The target was DNA-3-methyladenine glycosylase III from Metallosphaera: MNELVKLFEGNKEVIRHTGWVITDPKSYEWWDGFDSADKIVISAFLVQLTKWESVKRVIGTLEEHGLAKVDSIAELDLPTLESYFRPINFYRTKARRVLNFAKFVKEMGGLNKVLLLERRPLLLTQEGVGEETADSILLFAGHQPVFPNTEYSRRVLGRVTGQEMKKRDLPNFVYHNVQQDLYLYKILHAGLGAVGKAFCLLTKPKCDRCFLKQVCEYNYR

The starting design was an 87-residue minibinder: MSKSKKSKSEKIRRILKELLEPELDDDFEDLLEESEDFDEDEIYFRFGNFFEKQAEKNGIDPDENEDVVFELFKEFFKEFIERLKKR

The site had two patches. On one, the target's Leu49 and Phe90 offered a hydrophobic surface, bordered by Lys51 and the helix carrying Arg92, Thr93 and Arg97. On the other, its Glu151, Tyr152 and Arg155 lay with Lys197 and a loop bearing Leu202 and Lys204. The binder met this largely basic surface with many acidic side chains. All structures and outcomes here came from computational prediction of the interface, and nothing was measured experimentally.

The first design was Asp39Asn/Phe70Met/Lys74Gln. Asp39 had rested on the target's Lys197, Phe70 on the surface around Leu49 and Phe90, and Lys74 on Leu49, close to Arg97. It scored above the start and became the current lead. Asn39 hydrogen-bonded to the Lys197 backbone, Met70 kept most of the ring's contacts, and Gln74 removed a positive charge beside Arg97. The new bond and reduced repulsion may have outweighed salt bridges lost elsewhere, though no mutation was tested alone.

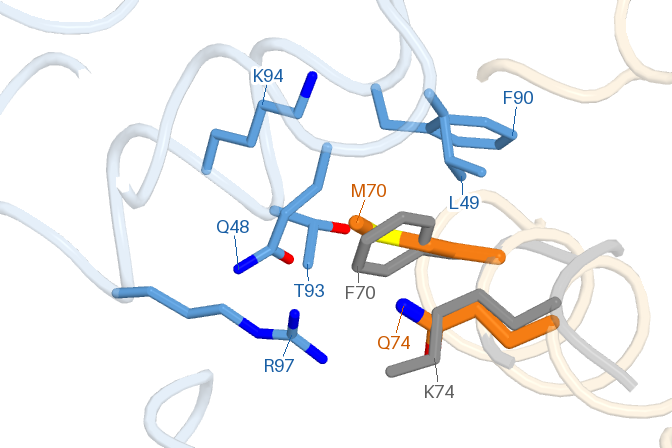
Phe70Met/Lys74Gln near the target's Leu49, Phe90 and Arg97, with old side chains gray, new ones orange and target residues blue. The close-ups each come from a single predicted structure, whose polar contacts are dashed; the text goes by what most predictions agree on, which may be fewer bonds.

Glu40Phe/Glu66Ser replaced two glutamates: Glu40 had paired with the target's Arg155, and Glu66 had hydrogen-bonded to its backbone at Arg92 and Thr93. The design was predicted to bind more weakly. Phe40 lay against Glu151 and Tyr152 without a salt bridge, while Ser66 bonded only to the Thr93 side chain, probably being too short to reach the backbone.

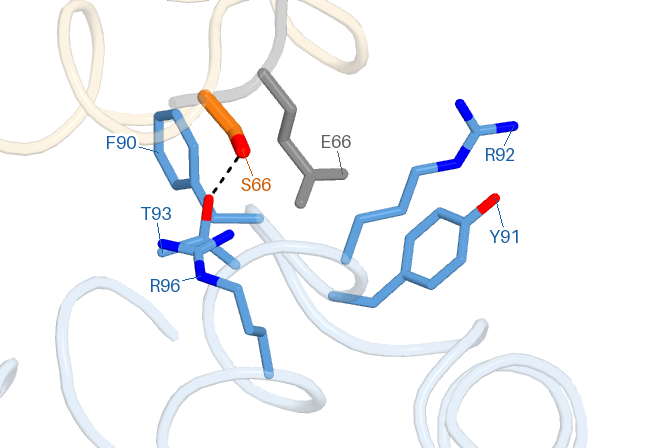
Glu66Ser beside the target's Phe90, Arg92 and Thr93.

In Glu40His/Phe45Ile, the partner of Arg155 changed along with Phe45, which had leaned on the target's Lys51. This pair scored far below the current lead. The binder could not be placed reliably, so no contacts were available to explain the drop.

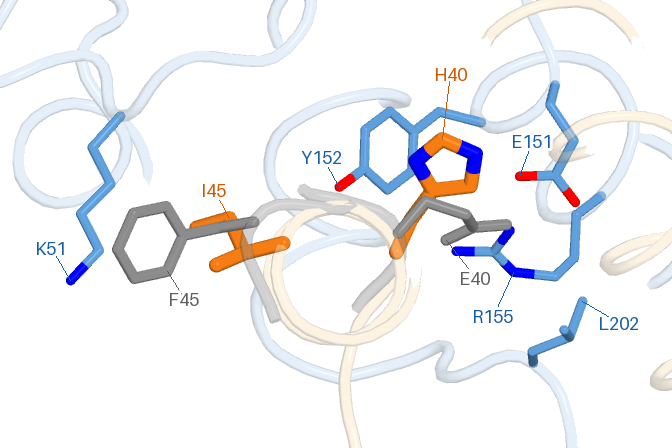
Glu40His/Phe45Ile with the target's Lys51, Tyr152 and Arg155.

Glu40Lys/Phe45Leu altered the same contacts with the target's Arg155 and Lys51. It was expected to be a much weaker binder, and its modelled position was uncertain. Repulsion between Lys40 and Arg155 was a plausible contributor.

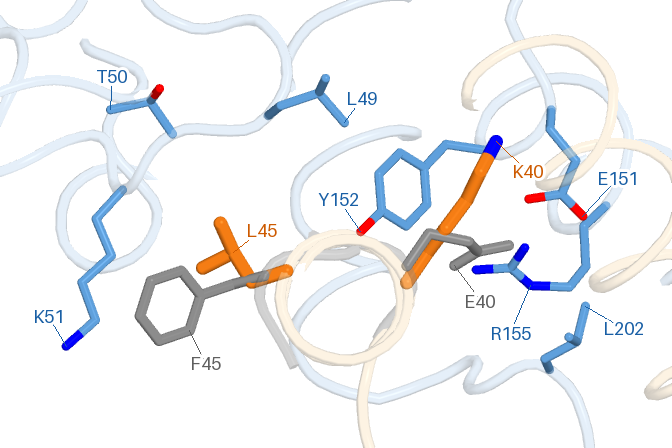
Glu40Lys/Phe45Leu with the target's Lys51, Glu151 and Arg155.

Glu40Leu/Phe45Ile/Asp63Glu changed those two positions and Asp63, whose backbone had hydrogen-bonded to the target's Arg92. It underperformed in silico. Ile45 contacted the target's Thr50 and Lys51, but Leu40 could not pair with Arg155, Glu63 only grazed Arg92, and the binder's Lys85 lost its salt bridge to Glu151. The added packing apparently did not repay the polar losses.

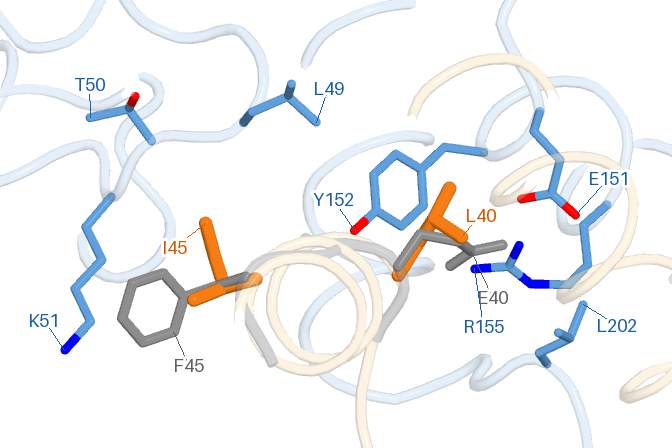
Glu40Leu/Phe45Ile near the target's Thr50, Lys51 and Tyr152.

Next came Phe38Val/Asp41Trp/Phe73Met. Phe38 had brushed the target's Leu201, Asp41 had held Tyr152 through packing and a backbone hydrogen bond, and Phe73 had covered Leu49. Predicted binding weakened. Trp41 lay against the target's Val47 and Tyr152 without that bond, Met73 added Phe90, and the binder's Asn39 lost its bond to Lys197. The bulky indole may have disturbed this polar cluster.

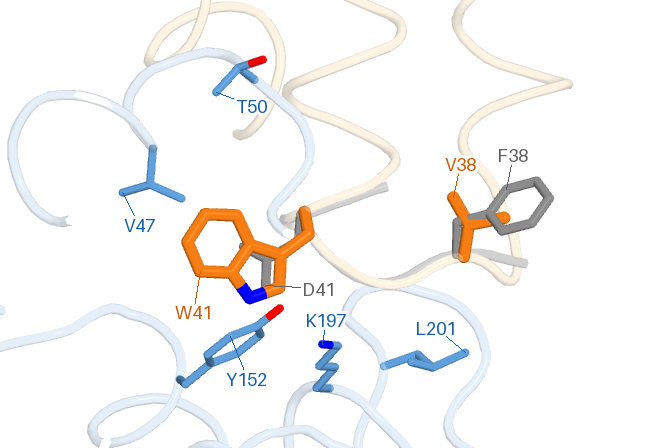
Phe38Val/Asp41Trp among the target's Val47, Tyr152 and Leu201.

Asp41Met/Asp67Asn removed one carboxylate beside the target's Tyr152 and another that had scarcely reached Thr93. The design fell far below the current lead, with no dependable model of the complex. Losing two negative charges against a basic site may have contributed.

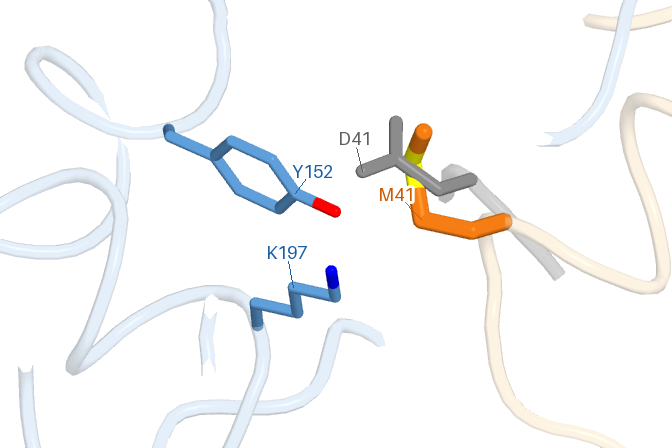
Asp41Met with the target's Tyr152 and Lys197.

Glu40Arg/Asp63Glu reversed the charge facing the target's Arg155 and lengthened the residue bonded to Arg92. Much weaker binding was predicted. Arg40 found a salt bridge with Glu151, but the Arg155 pairing and Asn39's bond to Lys197 disappeared, and Glu63 hardly met Arg92. One new ion pair seemed poor compensation for these losses.

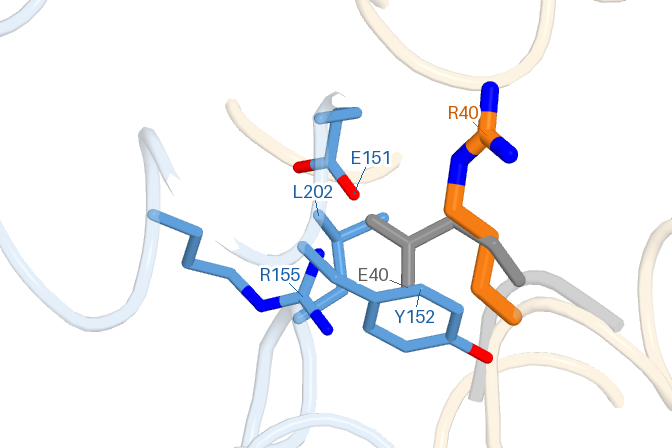
Glu40Arg near the target's Glu151, Tyr152 and Arg155.

Tyr44Met/Asp63Glu/Glu66Leu replaced a ring resting on the target's Gln48 and Leu49, plus both residues bonded to Arg92. It scored below the current lead. Met44 kept Leu49, and Leu66 touched Phe90 and Thr93 without hydrogen bonds. Glu63 took over bonding to the target backbone from Phe90 to Thr93, yet this apparently fell short of the original arrangement.

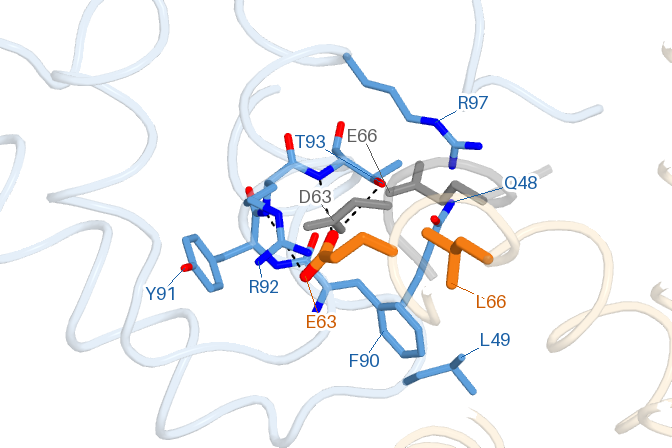
Asp63Glu/Glu66Leu by the target's Phe90, Arg92 and Thr93, with the old binder superimposed on the new pose.

Tyr44Lys/Phe73Gln exchanged two aromatic residues on the target's Leu49 for polar ones. The design was predicted to bind more tightly and became the current lead. Both new side chains still touched Leu49, Gln73 also reached Phe90, and the binder's Asp41 gained a hydrogen bond to Tyr152. Their methylene groups seemed to supply enough packing without rings.

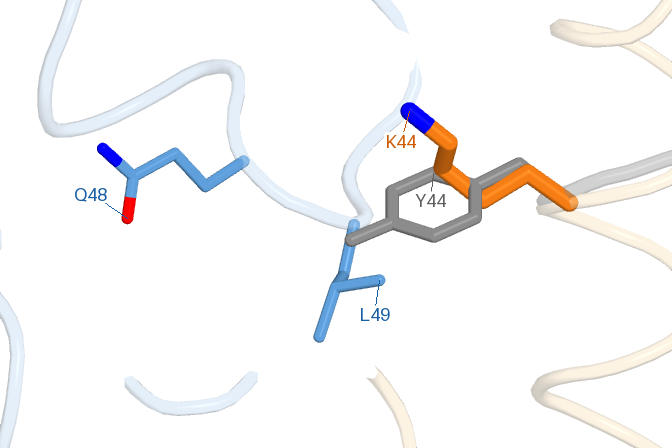
Tyr44Lys beside the target's Gln48 and Leu49.

In Glu52Asp/Glu66Arg, the binder's Glu52 had only skimmed the target's Asn89 and Phe90, whereas Glu66 had both backbone bonds and a salt bridge at Arg92. The design underperformed badly in silico and yielded no trustworthy placement. Arginine's side chain cannot accept those hydrogen bonds and probably repelled Arg92.

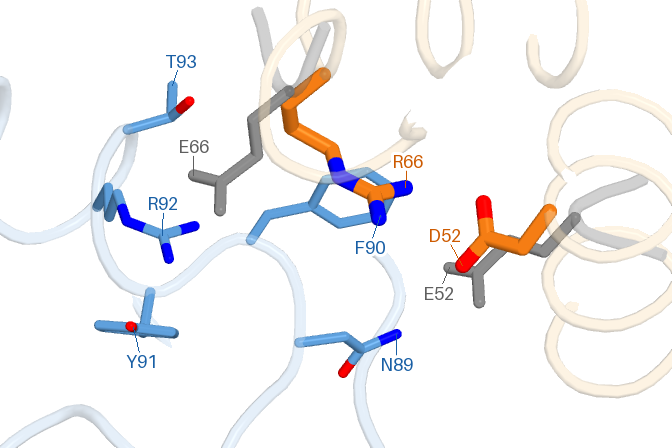
Glu52Asp/Glu66Arg near the target's Asn89, Phe90 and Arg92, with the variant superimposed on the earlier pose.

Glu40Ile/Gln74Lys changed the partner of the target's Arg155 and restored lysine where Gln74 had touched Leu49. This was expected to be a far weaker binder. Ile40 rested on Glu151 and Tyr152 with no salt bridge, and Lys74 again sat near Arg97. Renewed repulsion may have compounded the loss of polar contacts.

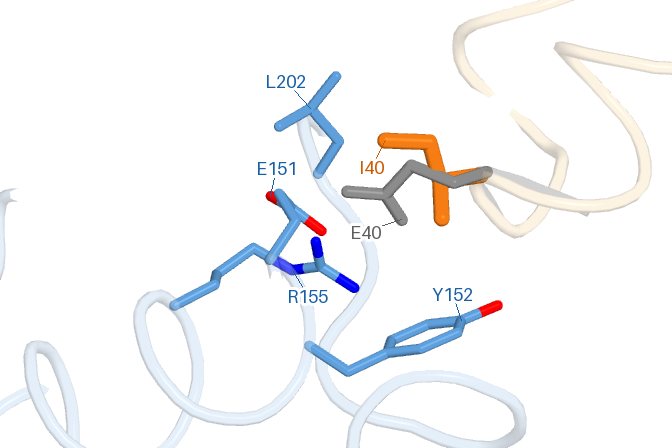
Glu40Ile with the target's Glu151, Tyr152 and Arg155.

Asp41Met/Val69Met replaced an aspartate hydrogen-bonded to the target's Tyr152 and a valine lying on Phe90. It scored below the current lead. Both methionines made only glancing contact, and the binder's Glu40 lost its backbone bond to Tyr152, suggesting that the shorter residues fitted better.

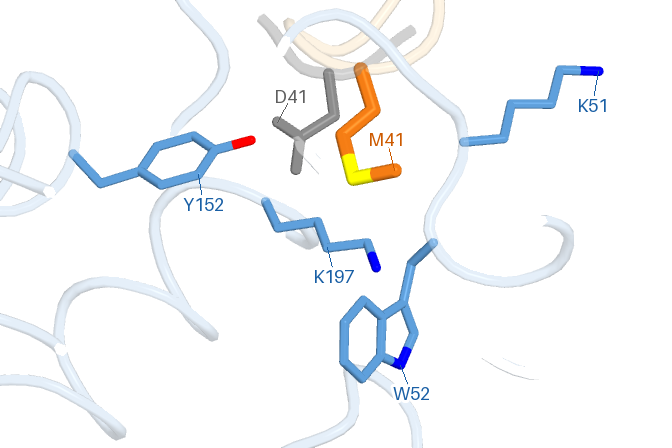
Asp41Met near the target's Trp52, Tyr152 and Lys197.

Asp37Glu/Glu66Asp changed the lengths of acids paired with the target's Lys204 and Arg92. Predicted binding was essentially unchanged, and the current lead stayed. Glu37 kept its salt bridge, while Asp66 bonded to the backbone of Tyr91 and Arg92 without one. Accepting hydrogen bonds there appeared to matter more than ion pairing.

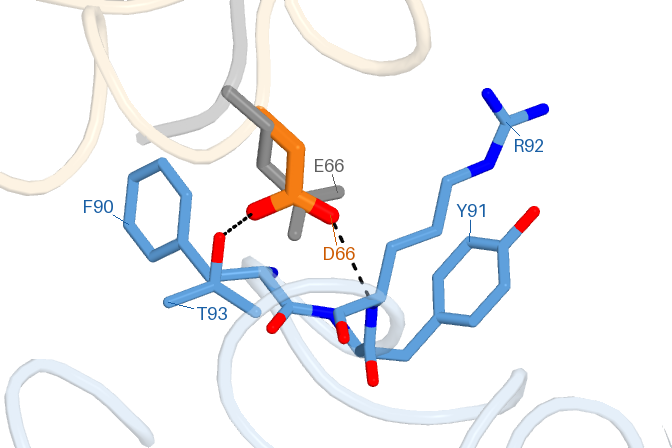
Glu66Asp beside the target's Tyr91, Arg92 and Thr93.

Glu36Gln/Glu52Met/Glu66Leu neutralized three binder glutamates: one paired with the target's Lys204, one at the edge of Phe90, and one bonded to Arg92 and Thr93. The design was predicted to bind far more weakly. The binder shifted, Gln36 kept only a hydrogen bond to Lys204, and Met52 and Leu66 settled on Phe90. Hydrophobic contact probably could not replace the polar bonds that had positioned the binder.

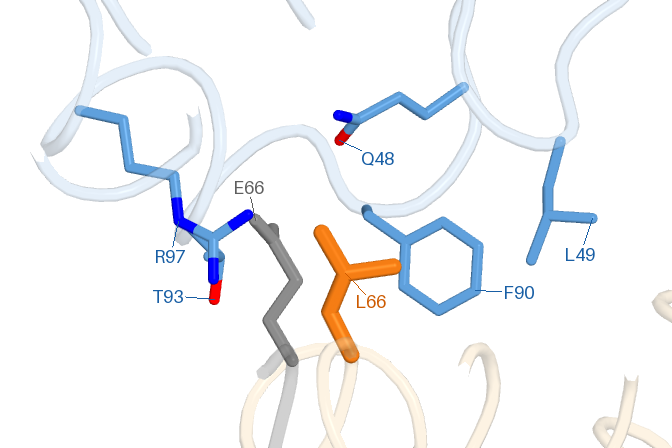
Glu66Leu near the target's Phe90 and Thr93, with the old binder superimposed on the new pose.

Phe45Leu/Glu66Gln altered the ring on the target's Lys51 and the acid bonded to Arg92 and Thr93. It outperformed the current lead in silico and replaced it. Leu45 added contact with the target's Thr50, Gln66 bonded to the backbone from Tyr91 to Thr93, and the binder's Asp63 took up the Arg92 salt bridge. An amide seemed able to cap the start of this helix, although either mutation could have supplied the gain.

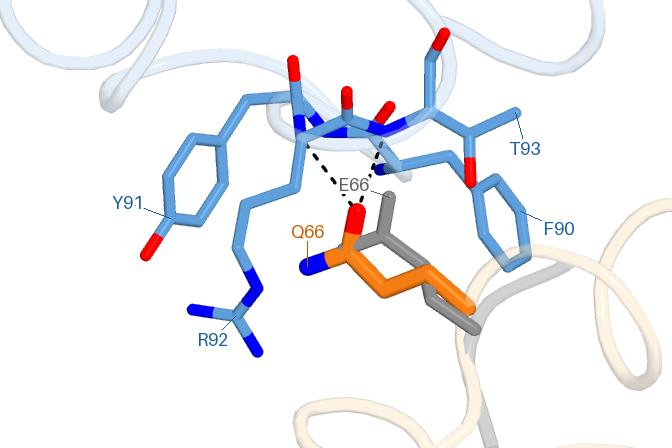
Glu66Gln with the target's Tyr91, Arg92 and Thr93.

Glu40Val/Ile81Leu changed the partner of the target's Arg155 and an isoleucine resting on Leu202. It scored about level with the current lead and was not adopted. Val40 kept contact with Tyr152, while Leu81 only brushed Leu202. The contacts did not explain this tolerance, but the Arg155 salt bridge appeared dispensable in this background.

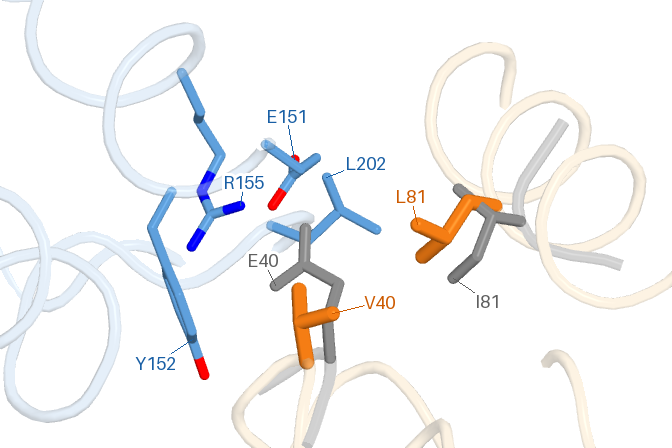
Glu40Val/Ile81Leu near the target's Tyr152, Arg155 and Leu202.

The best design overall combined Asp39Asn/Tyr44Lys/Phe45Leu/Glu66Gln/Phe70Met/Phe73Gln/Lys74Gln. It had a confidently modelled interface and scored far above the start.

Its sequence was: MSKSKKSKSEKIRRILKELLEPELDDDFEDLLEESEDFNEDEIKLRFGNFFEKQAEKNGIDPDENQDVVMELQQEFFKEFIERLKKR

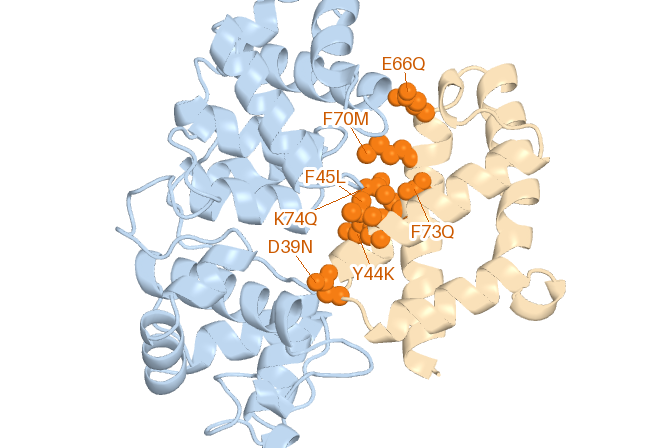
The final complex, with the target pale blue, the binder pale orange and side chains differing from the start as orange spheres.

The predictions favored a hydrogen-bond acceptor at binder position 66, facing the target backbone from Tyr91 to Thr93. Glutamine, glutamate and aspartate all served, whereas designs carrying serine, leucine or arginine fell behind. Around the target's Leu49, Lys51 and Phe90, they favored the nonaromatic Lys44, Leu45, Met70 and Gln73, with neutral Gln74 in place of a lysine near Arg97.

On the other patch, they favored small polar residues, Asn39 and Asp41, against the target's Tyr152, and disfavored designs with tryptophan or methionine at 41. Position 40 tolerated valine in place of glutamate, but designs with lysine, arginine or histidine there scored far lower. The best design also retained acids at 36, 37, 63 and 67 opposite the target's Lys204, Arg92 and Arg96, hydrophobic Ile81 and Leu84 on Leu202, and Lys85 paired with Glu151. Because mutations always came in groups, each single-position preference remained an inference.